Mutating a nanobody against a galactitol-specific IIB component

The target is the galactitol-specific IIB component of the PTS system from Eubacteriaceae, or possibly one domain of it.

Target sequence: MKIMMVGGINDKKAEKLIGAIKKNIGSDTEVVNVNIFTQKPLEEEEKINPDVIVMLNKQSFSFKAPVVDGLGLIYPQMGEKKVYEELKKHL

Starting nanobody, numbered sequentially like the target: QVQLQESGGGLVQAGGSLRLSCAASGSISRIYAMTWYRQAPGKQREWVATMFSDGSTAYASSVEGRFTLSRDNAKNTVYLQMNSLKPEDTAVYYCNLLTPDDDYWGQGTQVTVSS

Structure prediction before any mutation:
Amino acid sequence: MKIMMVGGINDKKAEKLIGAIKKNIGSDTEVVNVNIFTQKPLEEEEKINPDVIVMLNKQSFSFKAPVVDGLGLIYPQMGEKKVYEELKKHL
Amino acid sequence: QVQLQESGGGLVQAGGSLRLSCAASGSISRIYAMTWYRQAPGKQREWVATMFSDGSTAYASSVEGRFTLSRDNAKNTVYLQMNSLKPEDTAVYYCNLLTPDDDYWGQGTQVTVSS
């Protein structure tokens, strides 16, 4: 499964989140970080062609791929476990 | 390099209001989010509310409808208006600044709500 993770963090800072996703979803999962401050998410979707998109904020884009609310990955009290459950539906 | 200063805490009667401020100074890159957390004695730190770079907000269910975020971008300051305060809101309130590169924490401001 290829995940495009969209937020406002650089690749180095994203490493912990990517590691946690792979630990919970599977080590074969590919996760690509898209930083809204340096990249254009709709253009990156076309290049990456992800199976699912994880949003790390409330901003909306007209993505083609399914979108999962990923705020629980940043703020676990919003439901970290639920994020992984939603991601597993796309396996 | 980045400093956060919380202010506006204090003692208030139940049903009262307080306005917390979090002012960011120093070499600030682009701000992704400014967040309020709180921690009561003997309890885990609890997420309260977040304002994202686009101005959108999210609130914990325990405070939604009572607490309101606002900001002044010229001052790099986020405000937490706390209304209808309850004794359960008693905690040290911490400001967190999330940038693309780093997290920053303030030292906290005490809020005490008496019954």

All structures and binding changes described here come from computer modelling, not from measurement.

With the starting nanobody as the template, the CDR3 mutation L98Y was predicted to diminish binding. Leu98 had only grazed the target's Lys13, and the tyrosine mutant could not be placed reliably on the target. The larger ring may have been hard to accommodate in this template.

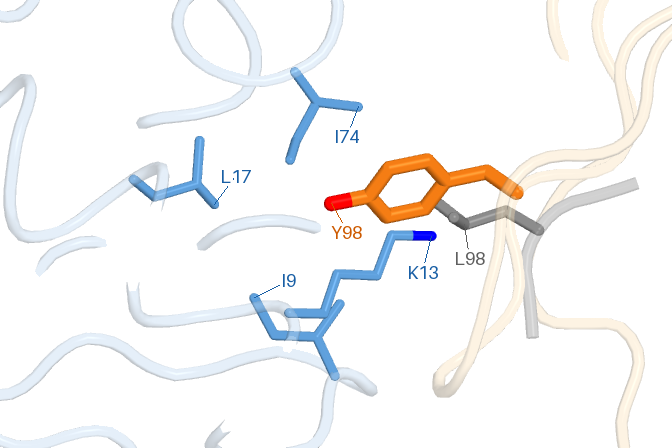
L98Y near the target's Ile9, Lys13, Leu17 and Ile74, with the old side chain gray, the new one orange and target residues blue. Only one of the repeated predictions is pictured each time, with dashes for its possible hydrogen bonds; the text follows the consensus of the predictions, so the two can differ.

Predicted affinity fell with D101N, also in CDR3. Asp101 had hydrogen-bonded to the target's Asn10, whereas the mutant had no dependable binding arrangement. Asparagine keeps the shape of aspartate but is neutral, so the charged carboxylate may have been the better hydrogen-bond acceptor.

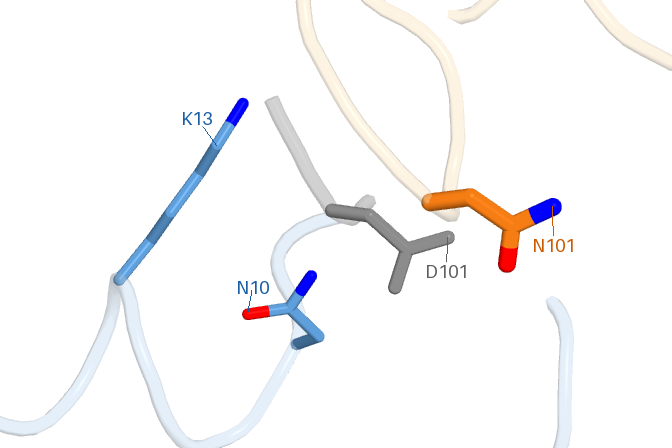
D101N with the target's Asn10 and Lys13.

The CDR1 mutant A33G was a poorer predicted binder. Ala33 had made only marginal contact with the target's Tyr75, which hardly explains why the modelled complex became uncertain. Glycine may have loosened the loop.

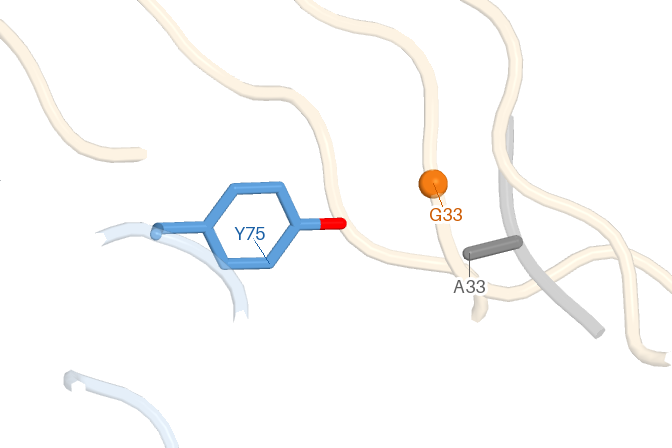
A33G beside the target's Tyr75.

F52W, in CDR2, was predicted to boost binding and became the template. Phe52 had packed against the target's Asn57, Leu71 and Tyr75. Tryptophan kept these contacts and also reached Lys58, suggesting that its broader ring covered this patch better. Elsewhere, the nanobody's Tyr32 gained a hydrogen bond to the target's Asn57. In exchange, its Ser53 left the target's Phe37, and the backbones of its Thr99 and Asp102 lost their hydrogen bonds to the target's Lys13.

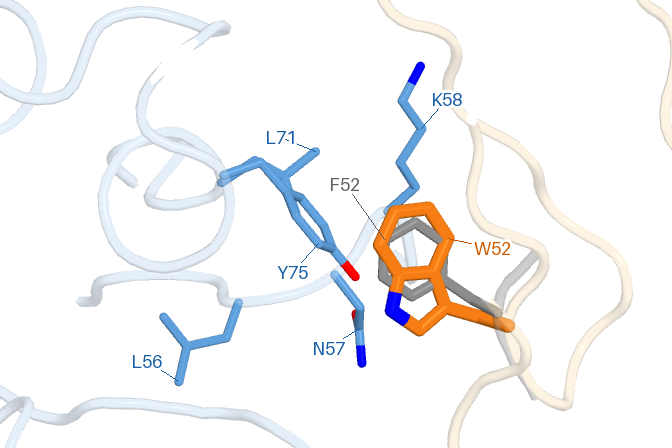
F52W among the target's Leu56, Asn57, Lys58, Leu71 and Tyr75.

When L98Y was made on the Trp52 template, predicted binding was sharply reduced. Leu98 had lightly brushed the target's Ile9 and Lys13, and the mutant yielded no trustworthy complex. The CDR2 change had apparently not made this ring any easier to fit.

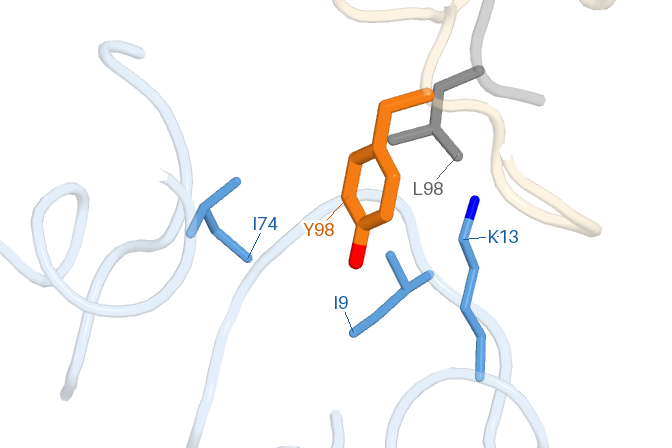
L98Y with the target's Ile9, Lys13 and Ile74.

The CDR3 mutation P100Q gave a lower predicted affinity. Pro100 had packed against the target's Phe37 and formed a backbone-to-backbone hydrogen bond with Asn10. Glutamine kept both and added hydrogen bonds to Asn10 and Asn35, although the nanobody's Tyr32 lost its bond to the target's Asn57. The added contacts did not translate into a predicted gain, perhaps because proline's rigidity helped shape the loop.

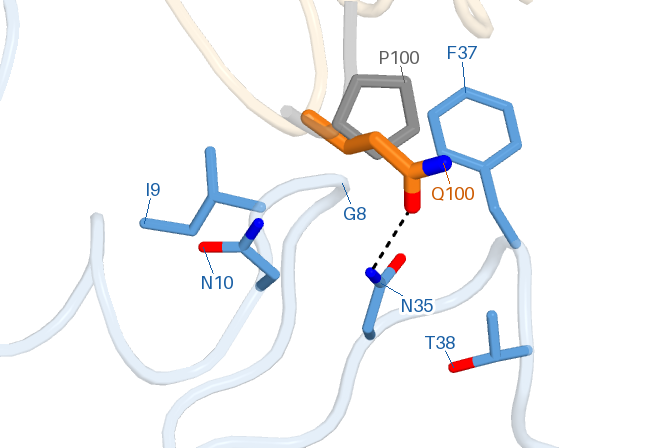
P100Q with the target's Gly8, Ile9, Asn10, Asn35 and Phe37.

D103S was predicted to diminish binding greatly. Asp103, in CDR3, had formed a salt bridge with the target's Lys13. Serine is short and cannot offer the lysine an opposite charge, which may be why no convincing complex emerged.

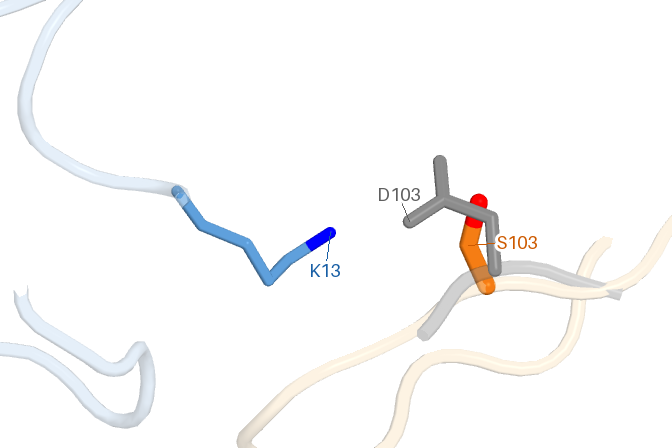
D103S laid onto the template's pose, beside the target's Lys13.

Predicted affinity fell steeply with P100R. The mutant's position on the target was too uncertain to tell whether Pro100's contacts with the target's Asn10 and Phe37 survived. Like glutamine, arginine removed the proline's backbone constraint, and it also brought a positive charge into a loop facing the target's Lys13.

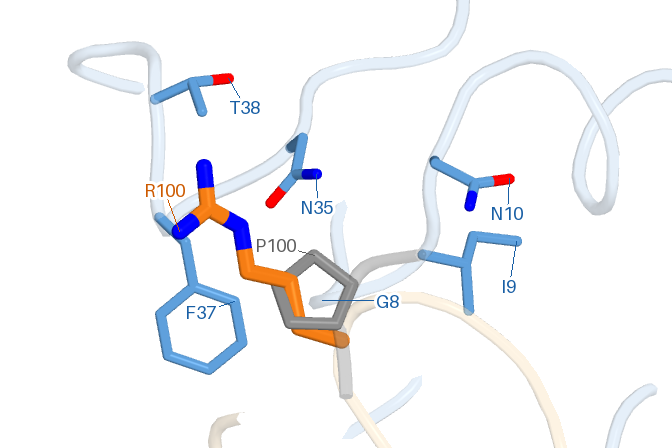
P100R with the target's Gly8, Ile9, Asn10, Asn35 and Phe37.

D103E left predicted binding essentially unchanged, and the template kept Asp103. The longer glutamate made only faint contact with the target's Lys13 in place of the salt bridge. Set beside the serine result, this suggests that a negative charge here mattered more than the exact pairing.

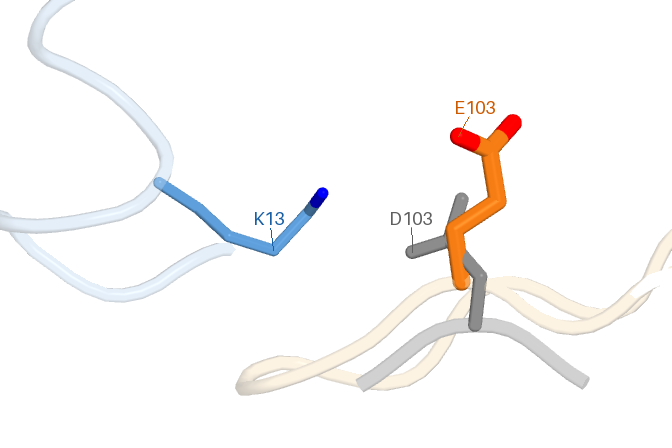
D103E beside the target's Lys13.

The CDR1 mutant Y32G was a much poorer predicted binder. Tyr32 had lain against the target's Gly7, Gly8, Ile9, Ile36, Phe37 and Asn57, hydrogen-bonding to Asn57 and to the backbones of Gly8 and Leu56. With glycine, the nanobody could not be positioned with any certainty. Removing the whole side chain probably left both a gap and a more flexible loop.

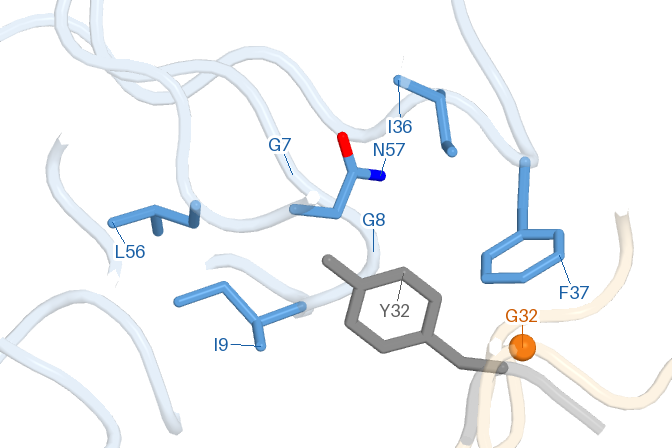
Y32G with the target's Gly7, Gly8, Ile9, Ile36, Phe37, Leu56 and Asn57.

For W52F + D103V, predicted affinity was far lower. The pair gave up the tryptophan's reach to the target's Lys58 and the aspartate's salt bridge to Lys13, and no reliable complex was found. Earlier mutants gave reason to suspect both changes, but their shares cannot be separated.

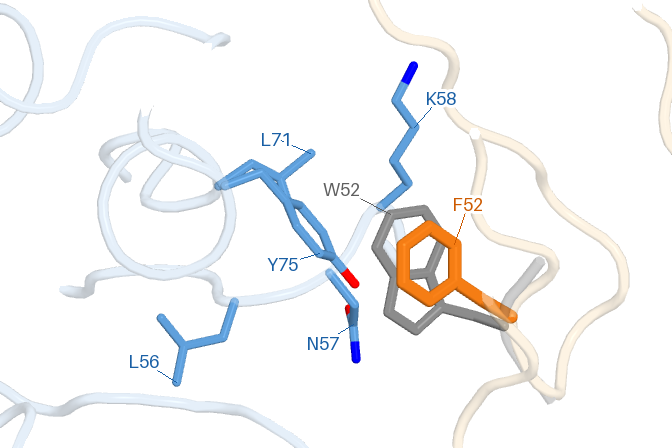
W52F from W52F + D103V, laid onto the template's pose near the target's Asn57, Lys58, Leu71 and Tyr75.

W52F + P100K was predicted to diminish binding severely. It shrank the ring lying on the target's Asn57, Lys58, Leu71 and Tyr75, and put a flexible, positive side chain where proline had met Asn10 and Phe37. The binding mode was unresolved, as it had been with arginine at position 100, though either mutation could have contributed.

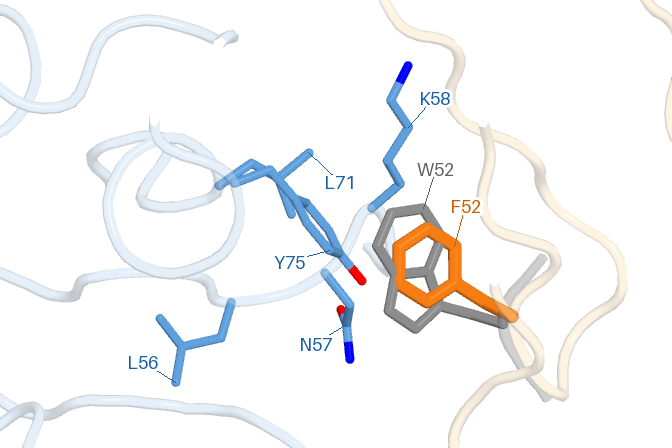
W52F from W52F + P100K, laid onto the template's pose near the target's Asn57, Lys58, Leu71 and Tyr75.

With R30Y + D101H, predicted binding was greatly reduced. Arg30, in CDR1, had packed against the target's Phe37 and hydrogen-bonded to its backbone, while Asp101 had bonded to Asn10. Both charged side chains became rings, and the mutant had no credible placement. Losing the carboxylate fitted the D101N result, but the effect of R30Y alone remained unknown.

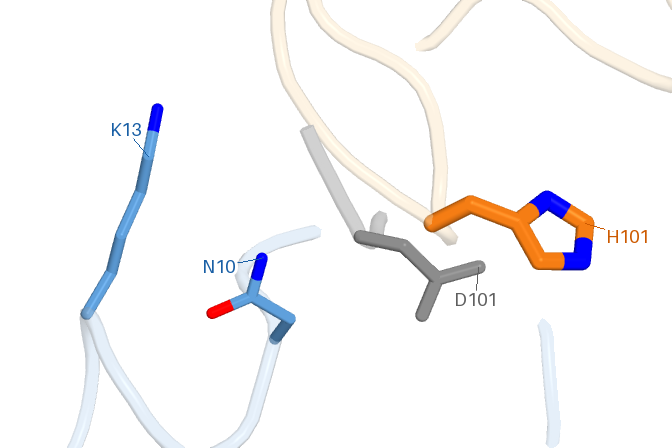
D101H from R30Y + D101H, with the target's Asn10 and Lys13.

Predicted affinity rose with Y32T, which was carried into the template. Threonine gave up most of the tyrosine's contacts, keeping only its packing against the target's Gly8 and a hydrogen bond to that residue's backbone. In CDR2, Ser53 returned to the target's Phe37 and the Thr57 backbone bonded to the target's Lys58, while Thr50 lost its hydrogen bond to the target's Tyr75. A small, branched side chain may have let the loops settle differently while supplying an anchor that glycine lacked.

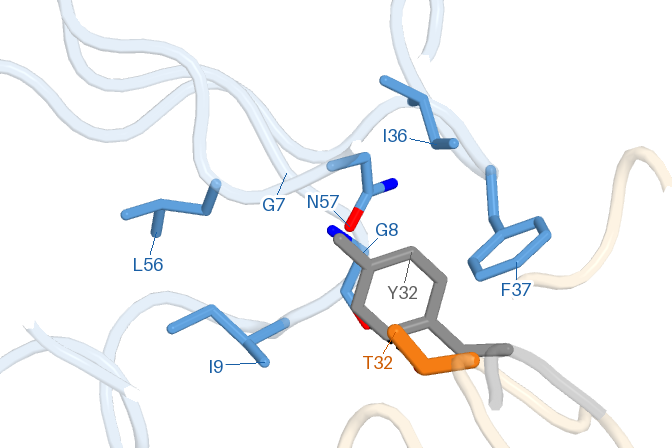
Y32T with the target's Gly7, Gly8, Ile9, Ile36, Phe37, Leu56 and Asn57.

S53Y + L98Y improved predicted binding, and both mutations joined the template. In CDR2, Ser53 had touched only the target's Phe37, whereas Tyr53 packed against Ile36 and Phe37 and hydrogen-bonded to Gln59. Leu98 had rested on the target's Lys13, and Tyr98 extended this to Ile9 and Ile74. The nanobody's Thr32 and Pro100 also gained packing against the target's Phe37 and Gly8, respectively, and its Thr99 backbone bonded to the target's Lys13 again.

Both rings suited their largely nonpolar surroundings, but neither can be credited alone. Since L98Y had lowered predicted affinity on earlier templates, Thr32 or Tyr53 may have helped accommodate it, or a gain from Tyr53 may have outweighed its cost.

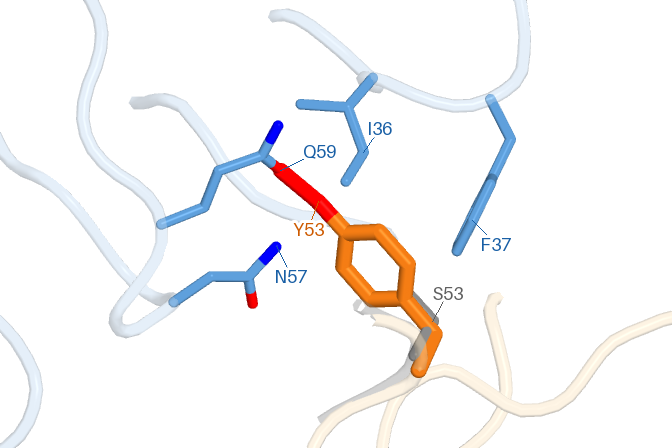
S53Y from S53Y + L98Y, with the target's Ile36, Phe37, Asn57 and Gln59.

W52Y made a far poorer predicted binder. Trp52 had packed against the target's Asn57, Lys58 and Leu71, and the tyrosine mutant gave no dependable complex. Like phenylalanine, tyrosine offers less ring surface than tryptophan, and its hydroxyl apparently did not compensate.

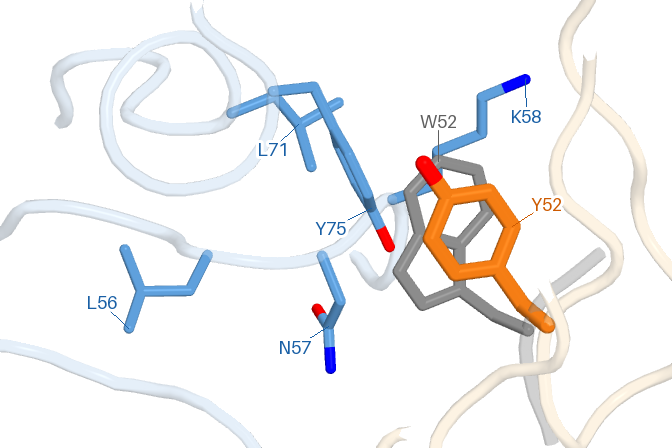
W52Y near the target's Leu56, Asn57, Lys58, Leu71 and Tyr75.

The best design overall was Y32T + F52W + S53Y + L98Y. Its predicted affinity was much higher than that of the starting nanobody, although its modelled interface was only moderately certain.

Final sequence: QVQLQESGGGLVQAGGSLRLSCAASGSISRITAMTWYRQAPGKQREWVATMWYDGSTAYASSVEGRFTLSRDNAKNTVYLQMNSLKPEDTAVYYCNLYTPDDDYWGQGTQVTVSS

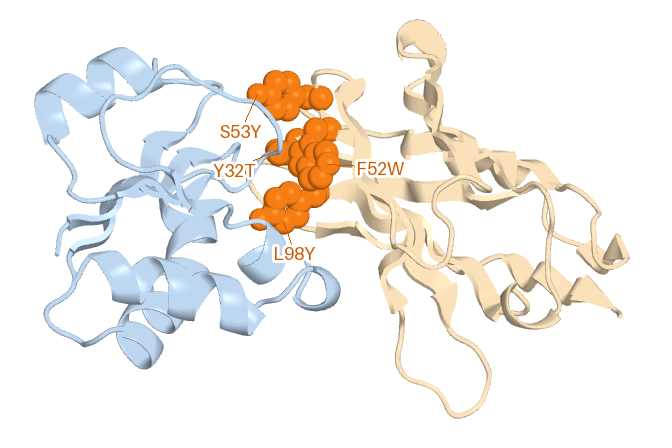
The final complex, with the target pale blue, the nanobody pale orange and the mutated side chains as orange spheres.

Against this target, the predictions favored tryptophan at nanobody position 52, covering the target's Asn57, Lys58 and Leu71, and a small hydrogen-bonding threonine at position 32, against the target's Gly8. On that background they favored tyrosines at 53 and 98 as a pair, reaching the target's Ile36 and Phe37 and its Ile9 and Ile74. In CDR3, they favored proline at 100 against the target's Phe37, aspartate at 101 for the target's Asn10, and either acidic residue at 103 near the target's Lys13. The nanobody's Thr35, Trp47 and Thr50 also met the target's Tyr75, but were never varied.

The predictions disfavored glycine at nanobody positions 32 and 33, smaller rings at 52, long polar or basic replacements for Pro100, and loss of the negative charge at 101 or 103. They also disfavored Tyr98 as a lone change while Tyr32 was present. More contacts were not in themselves a sign of better predicted binding, as Gln100 and Thr32 showed from opposite directions.